The target is a DUF3310 domain-containing protein from Caudoviricetes.

Target sequence: MTHDPVNHPDHYTSHPSGVECIEITRWLSFDVGNAVKYVWRAGLKEATEPAEDLGKARFYLLDMLGKLPSRNISPPPREAKHLLVRVITAESEQYGEDHPRVWFYRFIRDGMYPQALKELDEMLEDLGIGLEL

Starting nanobody, numbered sequentially along its chain: EVQLVESGGGLVQPGGSLRLSCTASGMISNIYLMGWYRQAPGNQRELAATIYSGGSTNYADSVKGRFTISRDKNTVYLQMNSLKPEDTAVYYCHLEDFPGRTTLNEYWGQGTQVTVSS

Modelled complex:
Amino acid sequence: MTHDPVNHPDHYTSHPSGVECIEITRWLSFDVGNAVKYVWRAGLKEATEPAEDLGKARFYLLDMLGKLPSRNISPPPREAKHLLVRVITAESEQYGEDHPRVWFYRFIRDGMYPQALKELDEMLEDLGIGLEL
Amino acid sequence: EVQLVESGGGLVQPGGSLRLSCTASGMISNIYLMGWYRQAPGNQRELAATIYSGGSTNYADSVKGRFTISRDKNTVYLQMNSLKPEDTAVYYCHLEDFPGRTTLNEYWGQGTQVTVSS
């Protein structure tokens, strides 16, 4: 068995920022937290199916945005925003400042969830998934 | 400035069909999505269907298989088949325009009434 999802989930082993995913997602709503979790997982070195994880992230953002107009959705609290800044810095060093992963985290930090969804769609398109623009 | 003009609402019997249309006019830079939300009395506005610039779609579970969204340039259509009394609502056209990476312009139509009753 290549990994143990209960005891040693590969998608949580390390992030270049030194932040753990749970430190951020515990402050977020269910849908936003899961979207962040799956974008996080898709970016780890150990990721085996990043397209599947990005698809799951997309499902959660669509679930949230389908319930409420985008302007009625609360931004993350200060506790999550502070940690997201560290994540954004590390992601920018790894992927470059204009990469869709970096912009996804910026938009999550700022509560700009429709924009985060658009960046997620760009990530899926980069992997050749059937979201045509 | 962008305006959304809806048409096609009305009164229909259960099991019937209606086709909504919505045309966007004005200065539109880069349409990301167009779609339909609906609001029954006493309820929050909720998604019915959305179509994205790449052609992918998203439907509420309650309408899946009965409603079909399509788009031709700046006009979005909602074909509503097998209508039920529960579909009675004001249907609002929705458009998101992304003229820049950080800028979202969101537009809503005035709404069109759909009533499903005998």

Every structure here, and every gain, loss or tie in affinity, is a computed estimate rather than a measurement.

## F98G

How does F98G change affinity for the target?

Result: It probably lowers it sharply. In the starting design, our incumbent, Phe98 of CDR3 rests against the target's Pro114, Gln115 and Lys118. Glycine removes the ring and can loosen the loop, and either effect could explain why the mutant has no reliable pose.

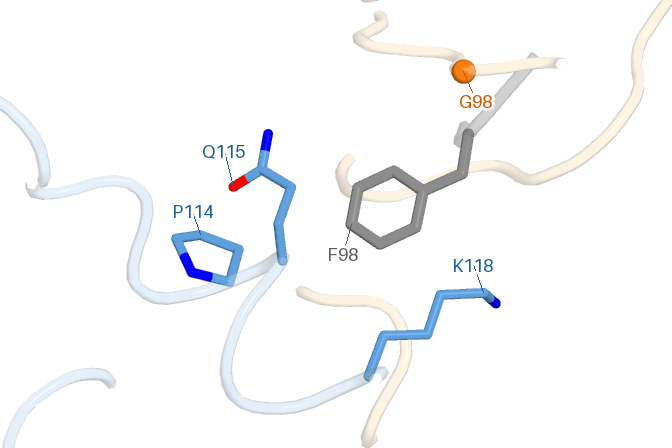
F98G beside target Pro114, Gln115 and Lys118, with the old side chain gray, the new one orange and target residues blue. Here and below, any dashes link polar atoms that lie close in one sampled model; some don't hold up in repeat predictions, and the text doesn't count them.

## S56T

Does the S56T mutant gain or lose affinity compared with the incumbent?

Result: It loses predicted affinity. Ser56 in CDR2 only grazes the target's Arg58 and Leu131. Threonine keeps the hydroxyl and adds a methyl group, yet the mutant cannot be placed with confidence. Such faint contacts do not explain the loss.

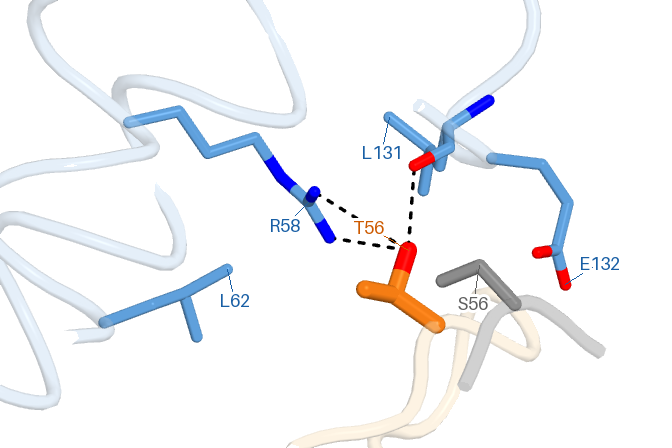
S56T with target Arg58, Leu62, Leu131 and Glu132.

## F98E

After F98E, how well does this nanobody bind?

Result: Probably far less well than before. No convincing complex emerges. Glutamate would put a charge where the ring meets target Pro114, Gln115 and Lys118, and any attraction to the lysine apparently cannot replace that broad nonpolar contact.

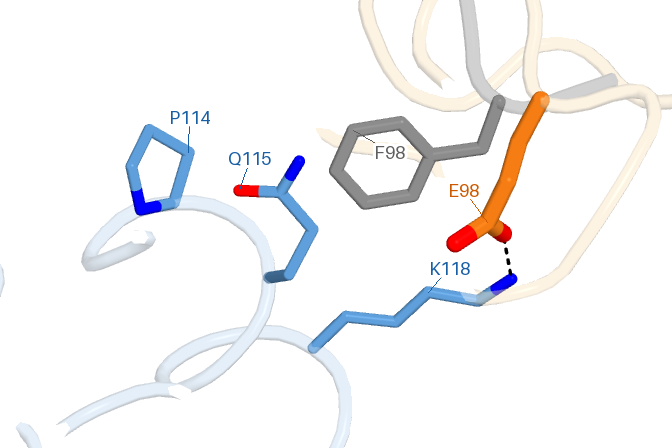
F98E with target Pro114, Gln115 and Lys118.

## Y32G

Can you tell me whether Y32G makes this a weaker binder?

Result: Yes, it is predicted to be weaker. Tyr32 in CDR1 lies against the target's Lys118 and hydrogen-bonds to its Asp121. Glycine has no side chain for either job, which likely accounts for the loss, though the mutant's pose is uncertain.

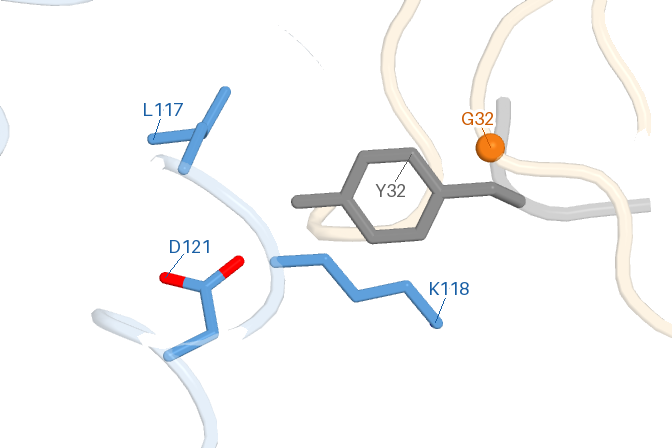
Y32G with target Leu117, Lys118 and Asp121.

## Y52L

True or false: Y52L would boost affinity for the target.

Result: False; predicted affinity goes down. Tyr52 in CDR2 covers the target's Leu62 and Leu117, and the leucine mutant finds no dependable pose. Hydrophobicity alone seems insufficient here, perhaps because leucine lacks the ring's reach and flat face.

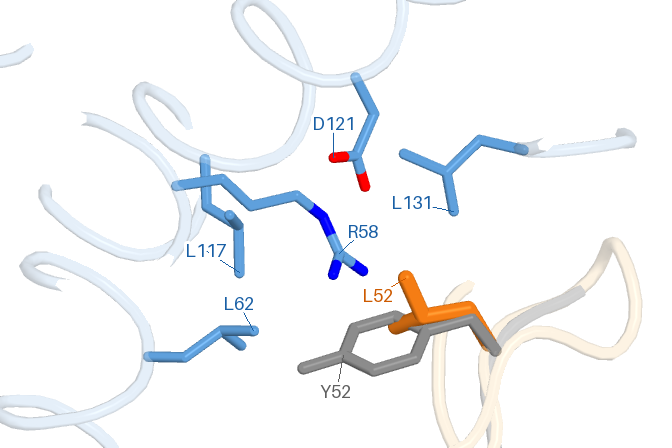
Y52L laid onto the earlier design's pose, with target Arg58, Leu62, Leu117, Asp121 and Leu131.

## Y52W

What does Y52W do to affinity?

Result: It probably lowers it. Tryptophan offers an aromatic face to target Leu62 and Leu117, but this mutant's placement is also unresolved. Its fused rings may be too bulky for the space that tyrosine fills.

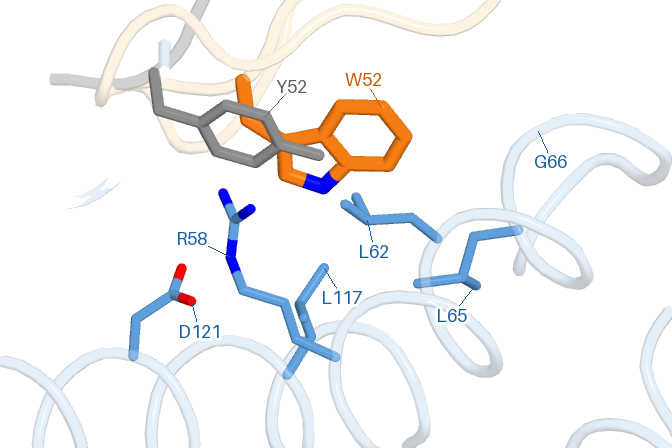
Y52W with target Arg58, Leu62, Leu65, Gly66, Leu117 and Asp121.

## T102E

Compared with the incumbent, still the starting design, does T102E gain or lose affinity?

Result: It gains predicted affinity and becomes the incumbent. Like the threonine before it, Glu102 in CDR3 sits against the target's Trp103 and Phe107, while its backbone hydrogen-bonds to target Gln115. Glutamate's methylene groups can plausibly supply the packing while its charge stays in water. Elsewhere, the binder's Tyr37 now touches target Gly66, but such similar contacts leave the gain largely unexplained.

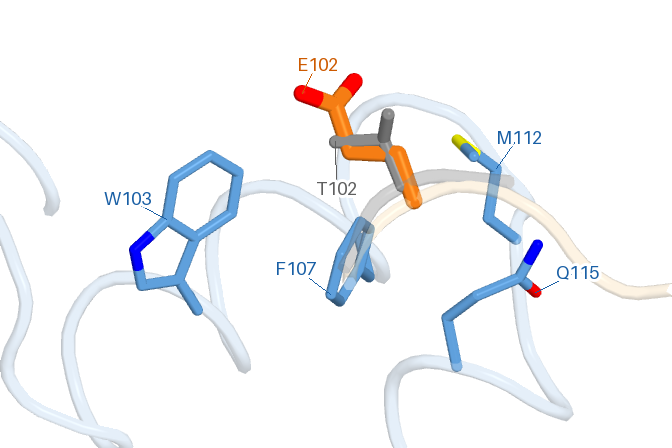
T102E with target Trp103, Phe107, Met112 and Gln115.

## F98N

How well does the nanobody bind after F98N?

Result: Probably much less well. Asparagine is a small, polar substitute for the ring lying on target Pro114, Gln115 and Lys118, and no trustworthy pose results. Since glycine, glutamate and asparagine all fare badly, the common cause is likely the missing hydrophobic bulk.

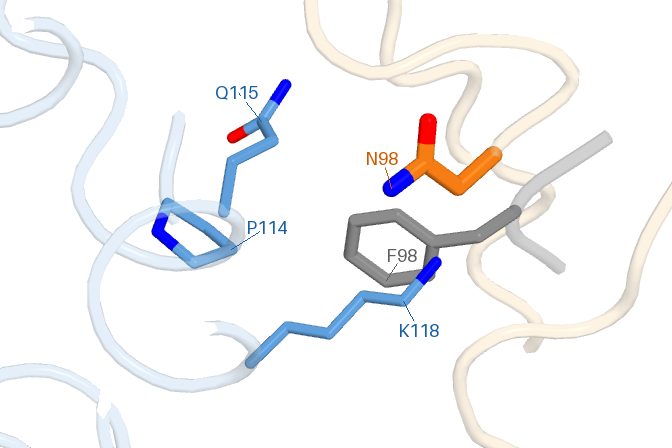
F98N with target Pro114, Gln115 and Lys118.

## L33M+L104V

Would you say that L33M+L104V weakens binding?

Result: No, binding is predicted to be stronger, and both changes join T102E in the incumbent. In CDR1, Leu33 has no lasting target contact, whereas Met33 brushes target Arg71. In CDR3, the shorter Val104 keeps leucine's contact with target Gln115 but gives up Pro114.

Elsewhere, binder Tyr32 gains contact with target Leu117, and binder Asn58 hydrogen-bonds to the backbone of target Leu62. The binder's Tyr37 leaves target Gly66, and its Glu106 loses a salt bridge to target Arg71. The interface may be settling differently, and neither change can be credited alone.

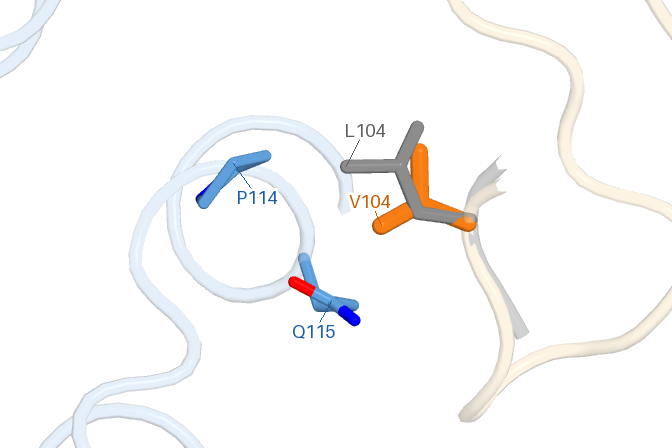
L104V with target Pro114 and Gln115.

## E96W

True or false: E96W would raise affinity.

Result: True; predicted affinity rises greatly, and this mutant becomes the incumbent. Glu96 in CDR3 forms a salt bridge with target Arg71. Tryptophan instead lies against that arginine and reaches the target's Leu65, Pro114 and Leu117. Burying this mostly nonpolar patch appears to outweigh losing both the salt bridge and the hydrogen bond from binder Asn58 to target Leu62.

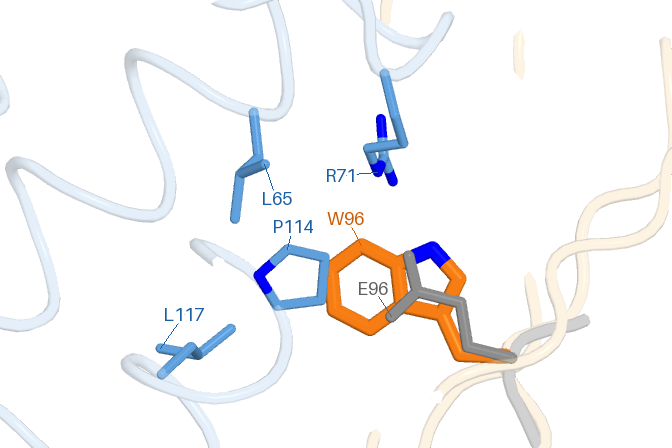
E96W with target Leu65, Arg71, Pro114 and Leu117.

## Y32I

How does Y32I change affinity?

Result: It probably lowers it a great deal. The incumbent's Tyr32 spans target Leu117, Lys118 and Asp121, hydrogen-bonding to the last. Isoleucine keeps only the Lys118 contact. Binder Asn58 regains its hydrogen bond, but binder Leu47 loses its backbone bond to target Gly66, and binder Ser56 leaves target Leu131. Together with Y32G, this suggests that the site needs tyrosine's reach and perhaps its hydroxyl.

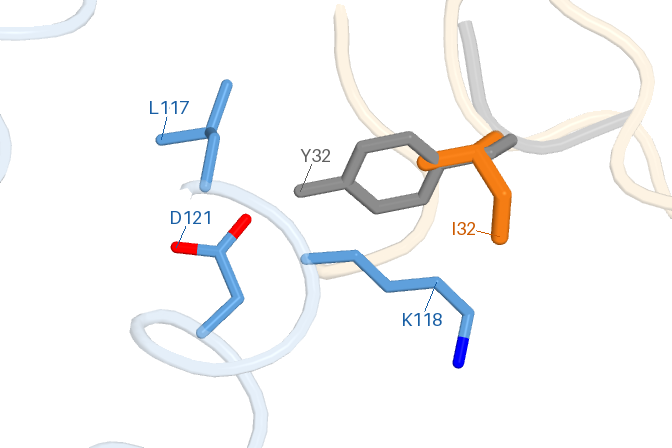
Y32I with target Leu117, Lys118 and Asp121.

## E106D

Does E106D gain or lose affinity relative to the incumbent?

Result: Neither; predicted affinity is about the same, so the incumbent stays. In the incumbent's model, Glu106 of CDR3 again forms a salt bridge with target Arg71. Aspartate, one carbon shorter, holds no consistent contact, and binder Ser56 slips off target Leu131. The salt bridge seems to add little, as is common for charge pairs competing with water.

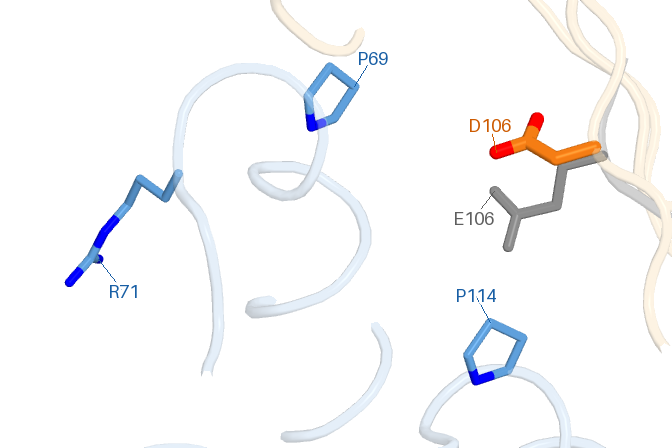
E106D with target Pro69, Arg71 and Pro114.

## Y32P+Y52G

After Y32P+Y52G, how well does the nanobody bind?

Result: Probably far less well. The tyrosines' packing and the hydrogen bond to target Asp121 disappear. Binder Pro32 merely skims target Arg58, Leu117 and Asp121, and binder Gly52 hardly reaches target Arg58 and Leu133.

The binder's Met33, Ile51 and Ser53 find new contacts, but its framework residues Tyr37 and Leu47 lose their hydrogen bonds to the target backbone. The binder appears to shift without its rings, although the blame cannot be divided between the changes.

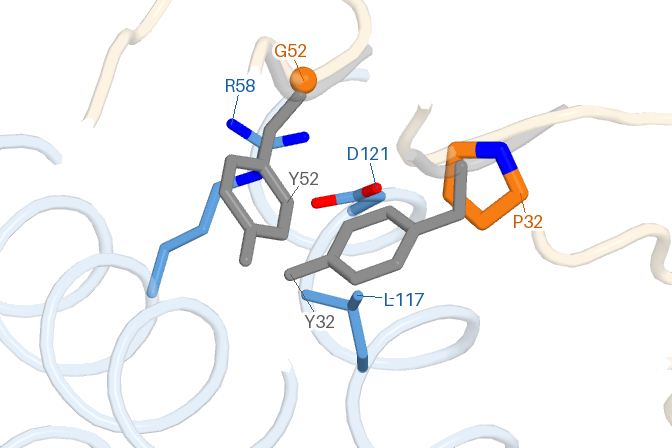
Y32P+Y52G with target Arg58, Leu117 and Asp121, the old binder laid onto the new pose.

## R101S

Might you tell me whether R101S makes a weaker binder?

Result: Yes, it is predicted to be much weaker. Arg101 in CDR3 hydrogen-bonds to the backbone of target Asp98, leans on target Trp103 and forms a salt bridge with target Glu119. Short, uncharged serine presumably cannot span these partners, and the mutant's binding arrangement remains uncertain.

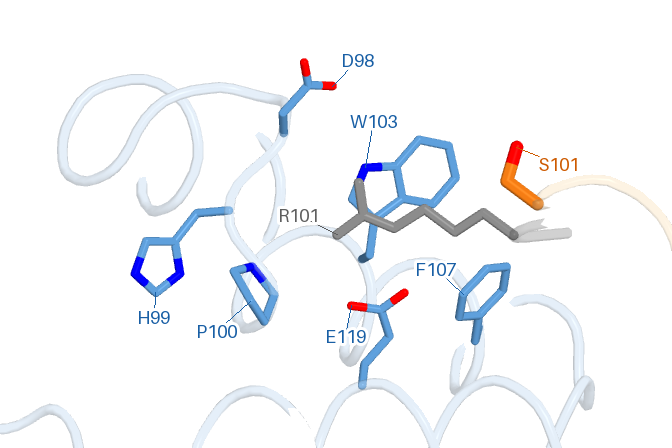
R101S laid onto the earlier design's pose, with target residues including Asp98, Trp103 and Glu119.

## Y52M+V104I

True or false: Y52M+V104I would boost affinity.

Result: False; predicted affinity falls steeply. Binder Met52 only grazes target Arg58, Leu117 and Asp121, whereas tyrosine sits against target Leu62 and Leu117. Binder Ile104 keeps target Gln115 and adds Pro114, but binder Trp96 loses target Leu117. The missing ring is a plausible cause, given Y52L, though neither change is tested alone.

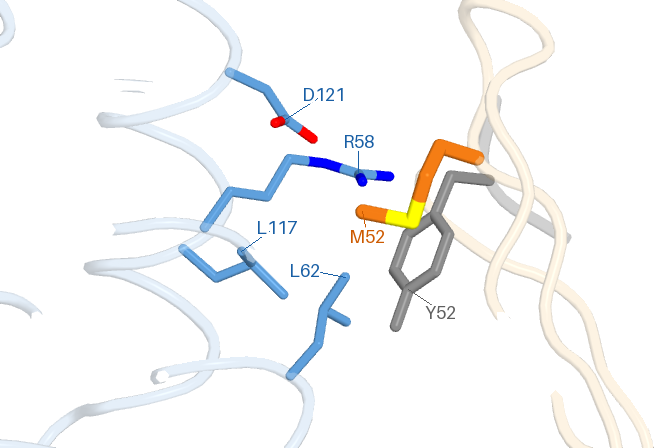
Y52M with target Arg58, Leu62, Leu117 and Asp121.

## Y52F+E106A

How does Y52F+E106A change affinity?

Result: It probably leaves it about unchanged, and the incumbent stays. Binder Phe52 preserves the contacts with target Leu62 and Leu117, suggesting that the ring matters more than the hydroxyl. Binder Ala106 gives up the salt bridge to target Arg71, which looks dispensable here, as it does with E106D.

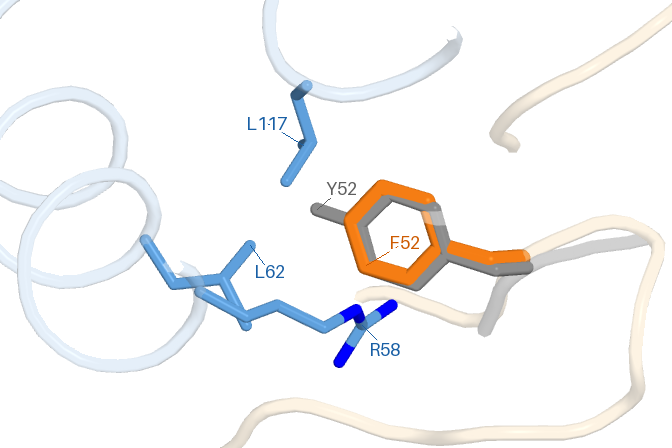
Y52F with target Arg58, Leu62 and Leu117.

## What the target asks of a binder

The best design overall carries L33M+E96W+T102E+L104V. Its interface is confidently modelled, and it is predicted to bind far better than the starting nanobody.

Final sequence: EVQLVESGGGLVQPGGSLRLSCTASGMISNIYMMGWYRQAPGNQRELAATIYSGGSTNYADSVKGRFTISRDKNTVYLQMNSLKPEDTAVYYCHLWDFPGRETVNEYWGQGTQVTVSS

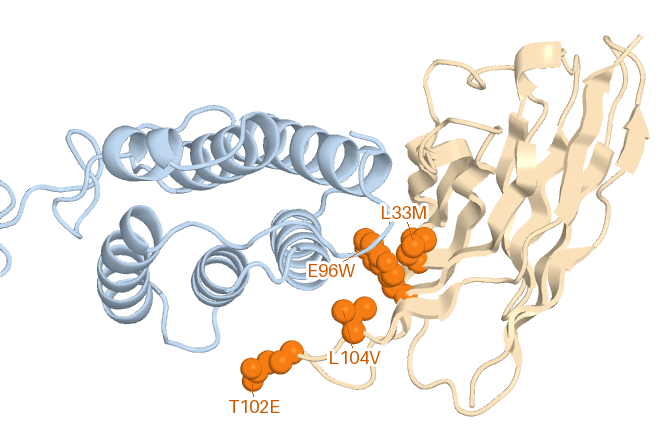
The whole final complex, with the target pale blue, the binder pale orange and side chains that differ from the start as orange spheres.

The predictions favor aromatic side chains against the target's helical surface around Leu62, Leu65, Pro114 and Leu117. On the binder, that means tryptophan at 96, phenylalanine at 98, a single six-membered ring at 52, and tyrosine at 32 to reach target Asp121. They also favor keeping the long, positive Arg101 beside target Trp103 and Glu119, and choosing glutamate over threonine at binder position 102. The binder's Met33 and Val104 are supported only as a pair, and the best model retains the hydrogen bonds from framework Tyr37 and Leu47 to the target backbone.

Among binder changes, the predictions disfavor small or polar replacements at 98, loss of the ring at 32 or 52, tryptophan at 52, serine at 101 and threonine at 56. Position 106 appears tolerant: around target Arg71, the models reward covering nonpolar surface more than pairing charges.